Biochemist: The target is a nuclear transport factor 2 family protein from a Chloroflexota bacterium.

Target sequence: MKRSATDEESIRGVATAYLESWLDGDGERMRGALHPDLAKRGLDYADGRPSGVHHLTADYMGRSAAKGPRPQFARTCEVTVLDIADNIASVKVMSEPFVDYLHLAKLEGRWSIVNVLYEDREPAN

Starting minibinder: GLENLTLADARELAEELLPEAARRYQLQFYRNRQGEARAVYYFIENEDVEPLTEEEEEAILDEIEAVFDELVEILNENARQQ

Here is the predicted structure of the unmutated complex.
């Protein structure tokens, strides 16, 4: 099955919405980018080193975004589509505070994020 | 006392303060790469509890977040005193 340019455009749009909604305080846009059963994980740290993993849900992400805009962060949003299959995709999003690895799925013709693994970036010098 | 609250202590205290939430959600306290305390939750399936209405769920999530705000502030203030 031939992948369309519309799929790549939709995938990039969903990944961009994920980051921008958090920066803008837009909880509805965040929820729109996420599958309701999102499995998101991030690294915990002790003494500046990874020490564990925490879990986040789509609902948590929507409520977190809605807490308000975050103008202290630059709006850089570097989306790299790593691979696109028929109905799943792998994407890297690099922002000022985070590196996010995303898995997206196309369900009933709509792309949404179903997995995230992220870590905090070191602050720029 | 609260001046020596650990991440594990904060989780245990939150579960004690929010017994209904603790039956339905895993509460987690962690530190990010910058050393700042954060808290998150996720839904867990528990066959021993009745389902919540949307209104009840929103109220519990509001309570979770209010307790998180207080405990995270204590954790971060304690770190600043170190």
């Amino acid at each position: 099955m031939k992948r369309s340019a519309t799929d790549e455009e939709s995938i990039r749009g969903v990944a961009t919405a994920y980051l921008e909604s958090w920066l803008d305080g837009d909880g509805e846009r965040m929820r729109g980018a996420l599958h309701p059963d999102l499995a998101k994980r991030g690294l915990d740290y002790a003494d500046g080193r990874p020490s564990g993993v925490h879990h986040l849900t789509a609902d948590y992400m929507g409520r977190s975004a809605a807490k308000g805009p975050r103008p202290q962060f630059a709006r850089t949003c570097e989306v790299t589509v790593l691979d696109i299959a028929d109905n799943i995709a792998s994407v890297k999003v690099m922002s000022e505070p985070f590196v996010d690895y995303l898995h997206l799925a196309k369900l009933e013709g709509r792309w949404s994020i179903v997995n995230v693994l992220y870590e905090d970036r070191e602050p720029a010098n | 006392g609260l001046e020596n609250l650990t991440l594990a202590d904060a989780r245990e205290l939150a579960e004690e303060l929010l017994p209904e939430a603790a039956r339905r959600y895993q509460l987690q306290f962690y530190r990010n790469r910058q050393g700042e305390a954060r808290a998150v939750y996720y839904f867990i399936e528990n066959e021993d509890v009745e389902p919540l209405t949307e209104e009840e769920e929103e109220a519990i999530l509001d309570e979770i977040e209010a307790v998180f705000d207080e405990l995270v502030e204590i954790l971060n203030e304690n770190a600043r005193q170190q």

Structural biologist: All structures and binding effects here are computed, not measured.

Biochemist: For the first round, say whether R31K/L61M/E65V in the binder raises predicted binding.

Structural biologist: It doesn't; it lowers it. K31 keeps the backbone hydrogen bond to target Y45, and M61 reaches target D59 as well as R63. But V65 gives up glutamate's salt bridge to target R63, the likeliest cost. The starting design remains our baseline.

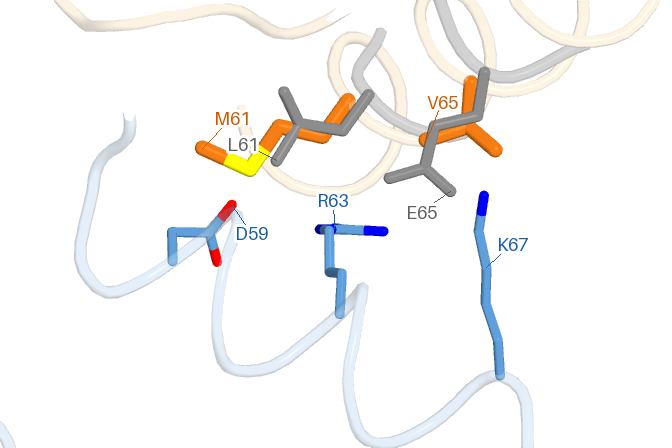
L61M/E65V near target D59, R63 and K67, with old side chains gray, new ones orange and target residues blue. The close-ups each come from a single predicted structure, whose polar contacts are dashed; a bond that most other predictions lack is treated as absent in the text.

Biochemist: Tell me plainly whether Y30F/R33Y helps or harms predicted binding.

Structural biologist: It harms it. F30 still rests against target D44 and H54. In the binder's loop, Y33 replaces a salt bridge to target E122 with a hydrogen bond, and that acidic patch probably prefers a positive charge.

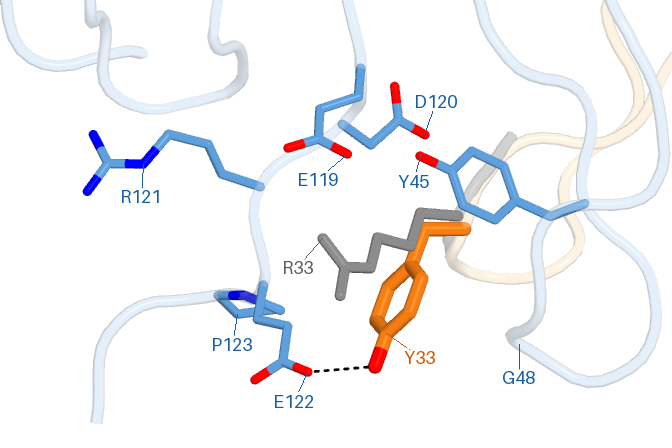
R33Y near target Y45, D120 and E122.

Biochemist: Is modelled binding preserved, improved or reduced following Q34W/Y42E/E65H?

Structural biologist: Reduced. W34 lies along the target's tail but forfeits a hydrogen bond to its R121 backbone, while E42 touches target H55 and T57. Binder positions 33 and 65 lose their salt bridges, which may outweigh the added packing.

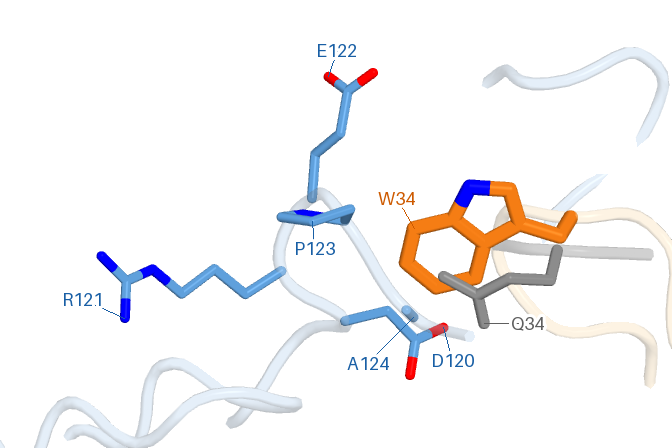
Q34W near target D120, R121, E122 and A124.

Biochemist: Does F43M/E57R raise predicted binding?

Structural biologist: It does, and this becomes the baseline. On the binder's third helix, E57 has no stable partner, whereas R57 pairs with the oppositely charged target D59. Position 43 only grazes target T57 either way. The new bridge may help, but neither change is tested alone.

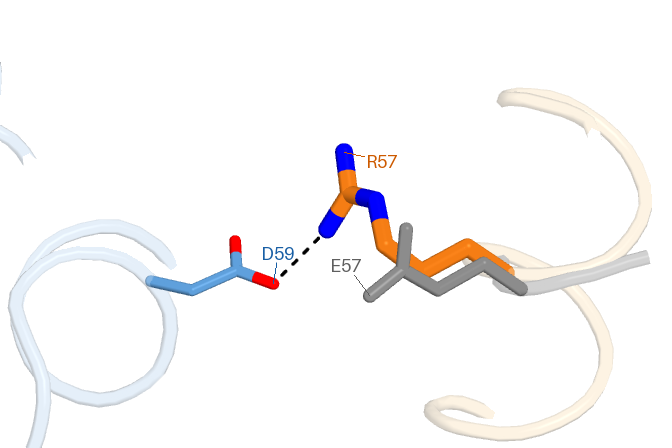
E57R near target D59.

Biochemist: Is R31E/R33D/L61K expected to help or harm binding?

Structural biologist: Harm it, badly. No reliable bound arrangement emerges, so the new contacts are unknown. Plausibly, D33 repels target D120 and E122, and K61 repels target R63.

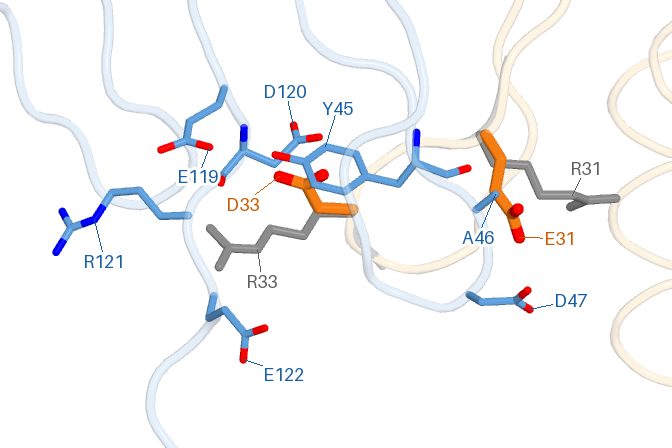
R31E/R33D laid onto the baseline's pose, near target Y45, D120 and E122.

Biochemist: After Q28M/E65I, is predicted binding preserved, improved or reduced?

Structural biologist: Greatly reduced. M28 still meets target H54 but loses glutamine's hydrogen bond to the H55 backbone. I65 cannot form the baseline's salt bridges to target R63 and K67. Both changes put greasy side chains beside polar partners.

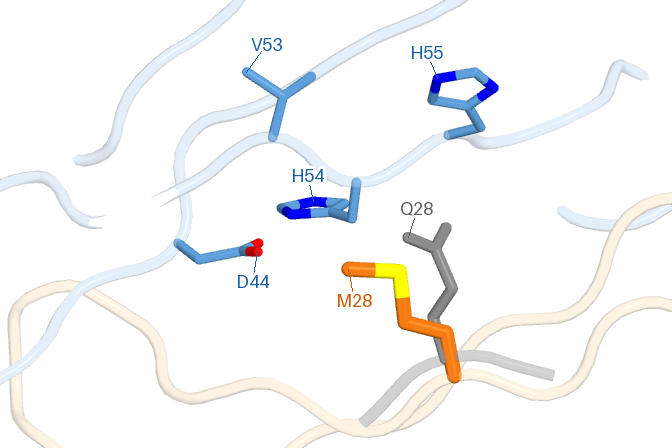
Q28M near target H54 and H55.

Biochemist: Say whether L61Y/E65Y raises computed binding.

Structural biologist: It doesn't; it lowers it sharply. Y61 adds a hydrogen bond to target D59, and Y65 leans against target Y60 and R63. Apparently neither makes up for losing E65's charge pairing.

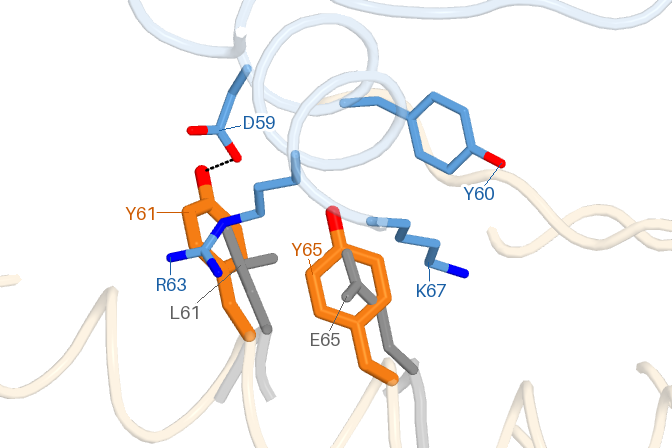
L61Y/E65Y near target D59, Y60, R63 and K67.

Biochemist: Plainly, does Y42F/R57T help or harm predicted binding?

Structural biologist: Neither, really, so the baseline stays. F42 keeps the ring contact with target H55, suggesting the hydroxyl is dispensable. T57 loses the bridge to target D59, which casts doubt on that bridge as the source of the earlier gain.

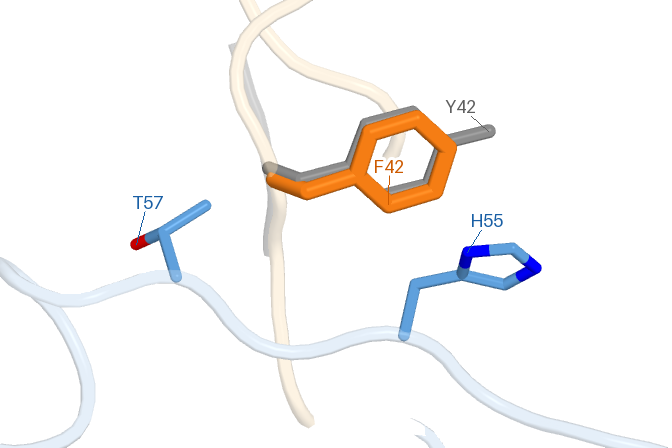
Y42F near target H55 and T57.

Biochemist: Is modelled binding preserved, improved or reduced following Y30W/M43P?

Structural biologist: Improved, and both changes join the baseline. On the binder's first strand, W30 sets a larger ring against target D44 and H54. On the second, P43 and Y42 now settle against target T57. Better packing may outweigh the hydrogen bonds lost, from binder Y30 to target H54 and from binder Q28 to target H55.

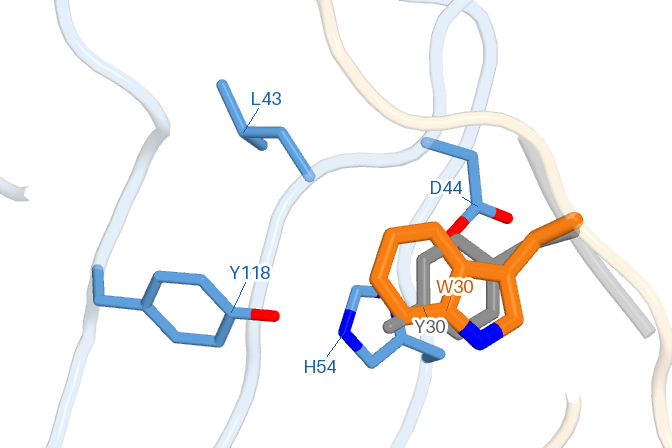
Y30W near target L43, D44, H54 and Y118.

Biochemist: Is R33Y/E65Y predicted to raise binding?

Structural biologist: No, to lower it substantially. Y33 extends to target G48 and P123, and Y65 lies against target R63 and K67, but both positions lose their salt bridges. Aromatic surface seems a poor substitute for complementary charge here.

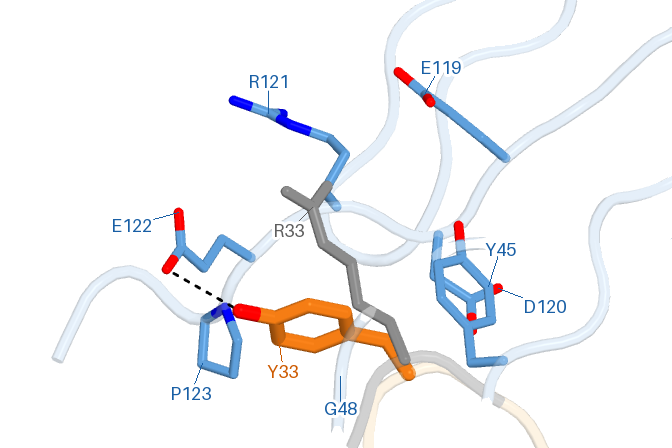
R33Y near target Y45, G48, D120, E122 and P123.

Biochemist: Tell me whether R33Q/Q34R/E65K helps or harms computed binding.

Structural biologist: It harms it severely, and the binder cannot be placed with confidence. Judging from the old contacts, Q33 removes the charge that pairs with target E122, while K65 brings a positive charge toward target R63 and K67.

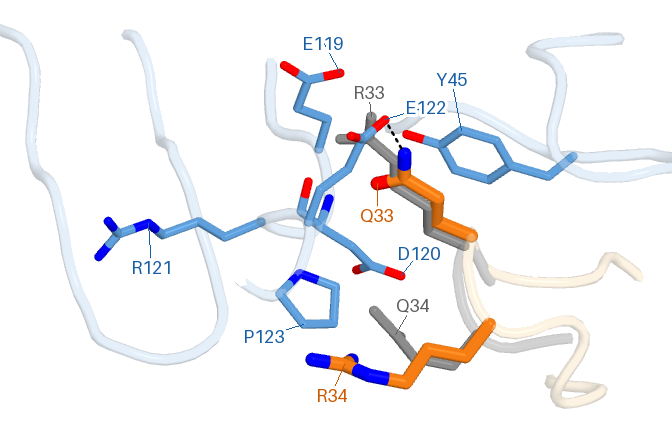
R33Q/Q34R near target Y45, D120, R121 and E122.

Biochemist: Does V40A/L61W/E70R preserve, improve or reduce predicted binding?

Structural biologist: It improves it, giving a new baseline. The smaller A40 keeps contact with target Y60 but releases H54 and L56, and binder Q28 regains its hydrogen bond to target H55. W61 spans target D59 and R63, where leucine meets only R63. Binder R70 has no lasting target contact, and R57's bridge disappears. Less crowding at 40 or broader packing at 61 could be responsible.

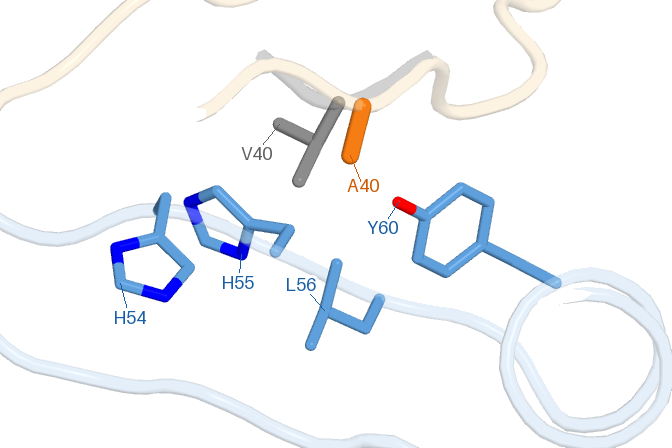
V40A near target H54, H55, L56 and Y60.

Biochemist: Say whether W30Y/E65D raises modelled binding.

Structural biologist: It doesn't; it lowers it. Y30 meets the same target residues, D44 and H54, with a smaller ring. The shorter D65 bridges to target R63 but no longer K67, so reach may matter alongside charge.

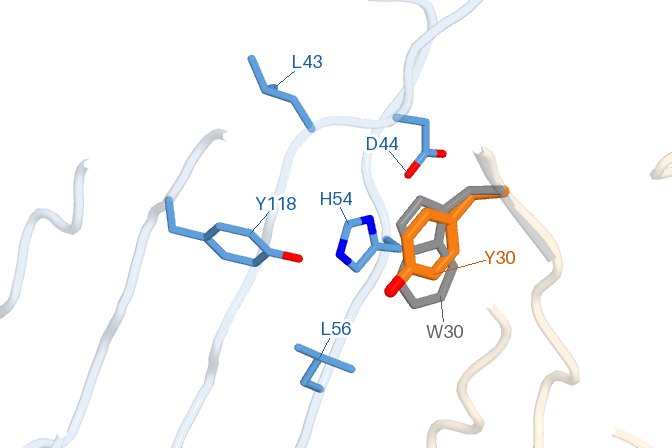
W30Y near target D44, H54 and Y118.

Biochemist: Does A40R/Y42H help or harm predicted binding?

Structural biologist: It harms it considerably. R40 leaves target Y60 for H54, H55 and L56, while H42 keeps target H55 but loses L56 and T57. A long, charged side chain may fit poorly where these strands meet, though the lost tyrosine packing could also explain it.

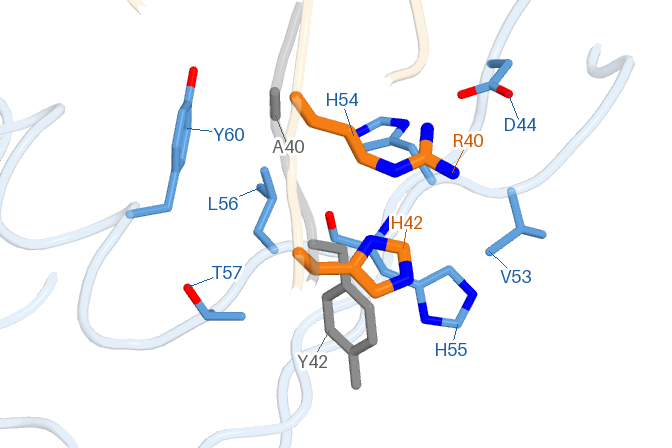
A40R/Y42H near target H54, H55, L56, T57 and Y60.

Biochemist: Following Y41Q/D69E, is computed binding preserved, improved or reduced?

Structural biologist: Much reduced, with no trustworthy placement to inspect. In the baseline, Y41 sits against target Y60 while D69 merely brushes target K67, so losing the ring is the likelier cause.

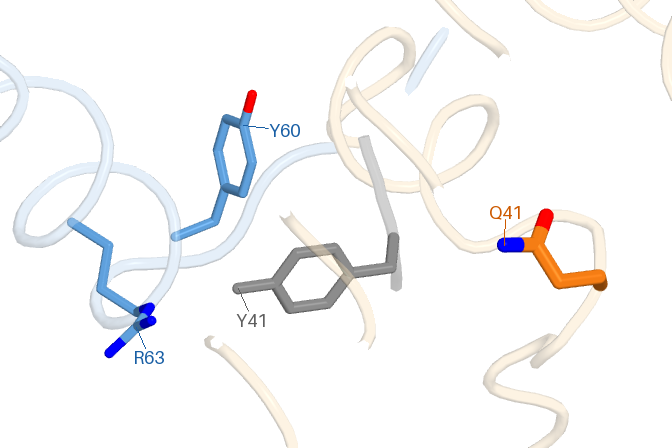
Y41Q laid onto the baseline's pose, near target Y60 and R63.

Biochemist: Does Q34M/E58D raise predicted binding?

Structural biologist: No, it falls steeply, and the binder's position becomes uncertain. Methionine's side chain cannot reproduce Q34's hydrogen bond to the target's R121 backbone, and E58 hardly reaches target R63. Those contacts don't readily explain so large a drop.

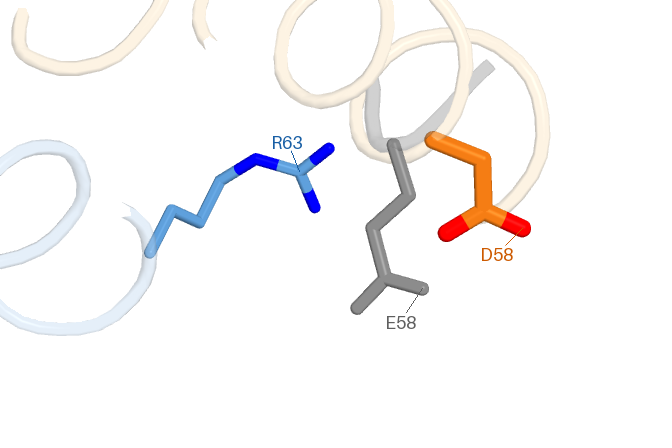
E58D laid onto the baseline's pose, near target R63.

Biochemist: Tell me plainly whether W30N/N32V helps or harms modelled binding.

Structural biologist: It harms it greatly, leaving no dependable model of the complex. N30 removes the ring covering target D44 and H54. That probably matters more than replacing N32, which only skims target Y45 and D120.

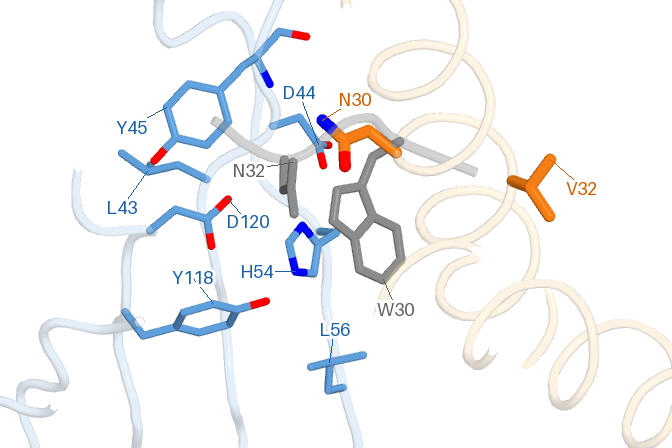
W30N/N32V near target D44, Y45, H54 and D120.

Biochemist: Which design comes out best overall?

Structural biologist: The one carrying Y30W/V40A/F43P/E57R/L61W/E70R. It is predicted to bind far better than the start, with a confidently modelled interface.

Its sequence: GLENLTLADARELAEELLPEAARRYQLQFWRNRQGEARAAYYPIENEDVEPLTEEEREAIWDEIEAVFDRLVEILNENARQQ

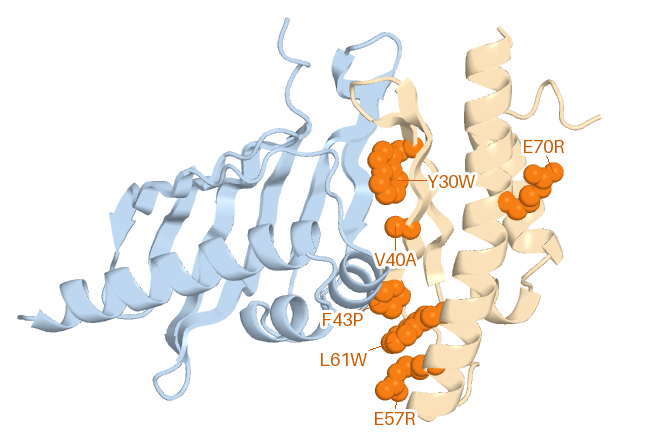
The final complex, with the target pale blue, the binder pale orange and side chains that differ from the start as orange spheres.

Biochemist: So what does this target want from a binder?

Structural biologist: The predictions favor ring packing flanked by complementary charges. On the binder's strands, that means tryptophan at 30 against target D44 and H54, a small residue at 40 and an aromatic at 41 against target Y60, and an aromatic at 42 with proline at 43 along target H55 to T57. Glutamines at 28 and 34 supply hydrogen bonds to the target's backbone, while the binder's backbone at 31 and 39 bonds to target Y45 and Y60.

The binder's loop does best with arginine at 33 facing target D120 and E122. Its helix does best with glutamate at 65 reaching target R63 and K67, alongside an acid at 62 and tryptophan at 61.

The predictions disfavor neutralizing or reversing the charges at 33 and 65, removing the rings at 30 and 41, making the glutamines greasy, or putting arginine at 40. Every round combines changes, so each preference is an inference, best supported at 33 and 65, where every replacement belongs to a poorer design.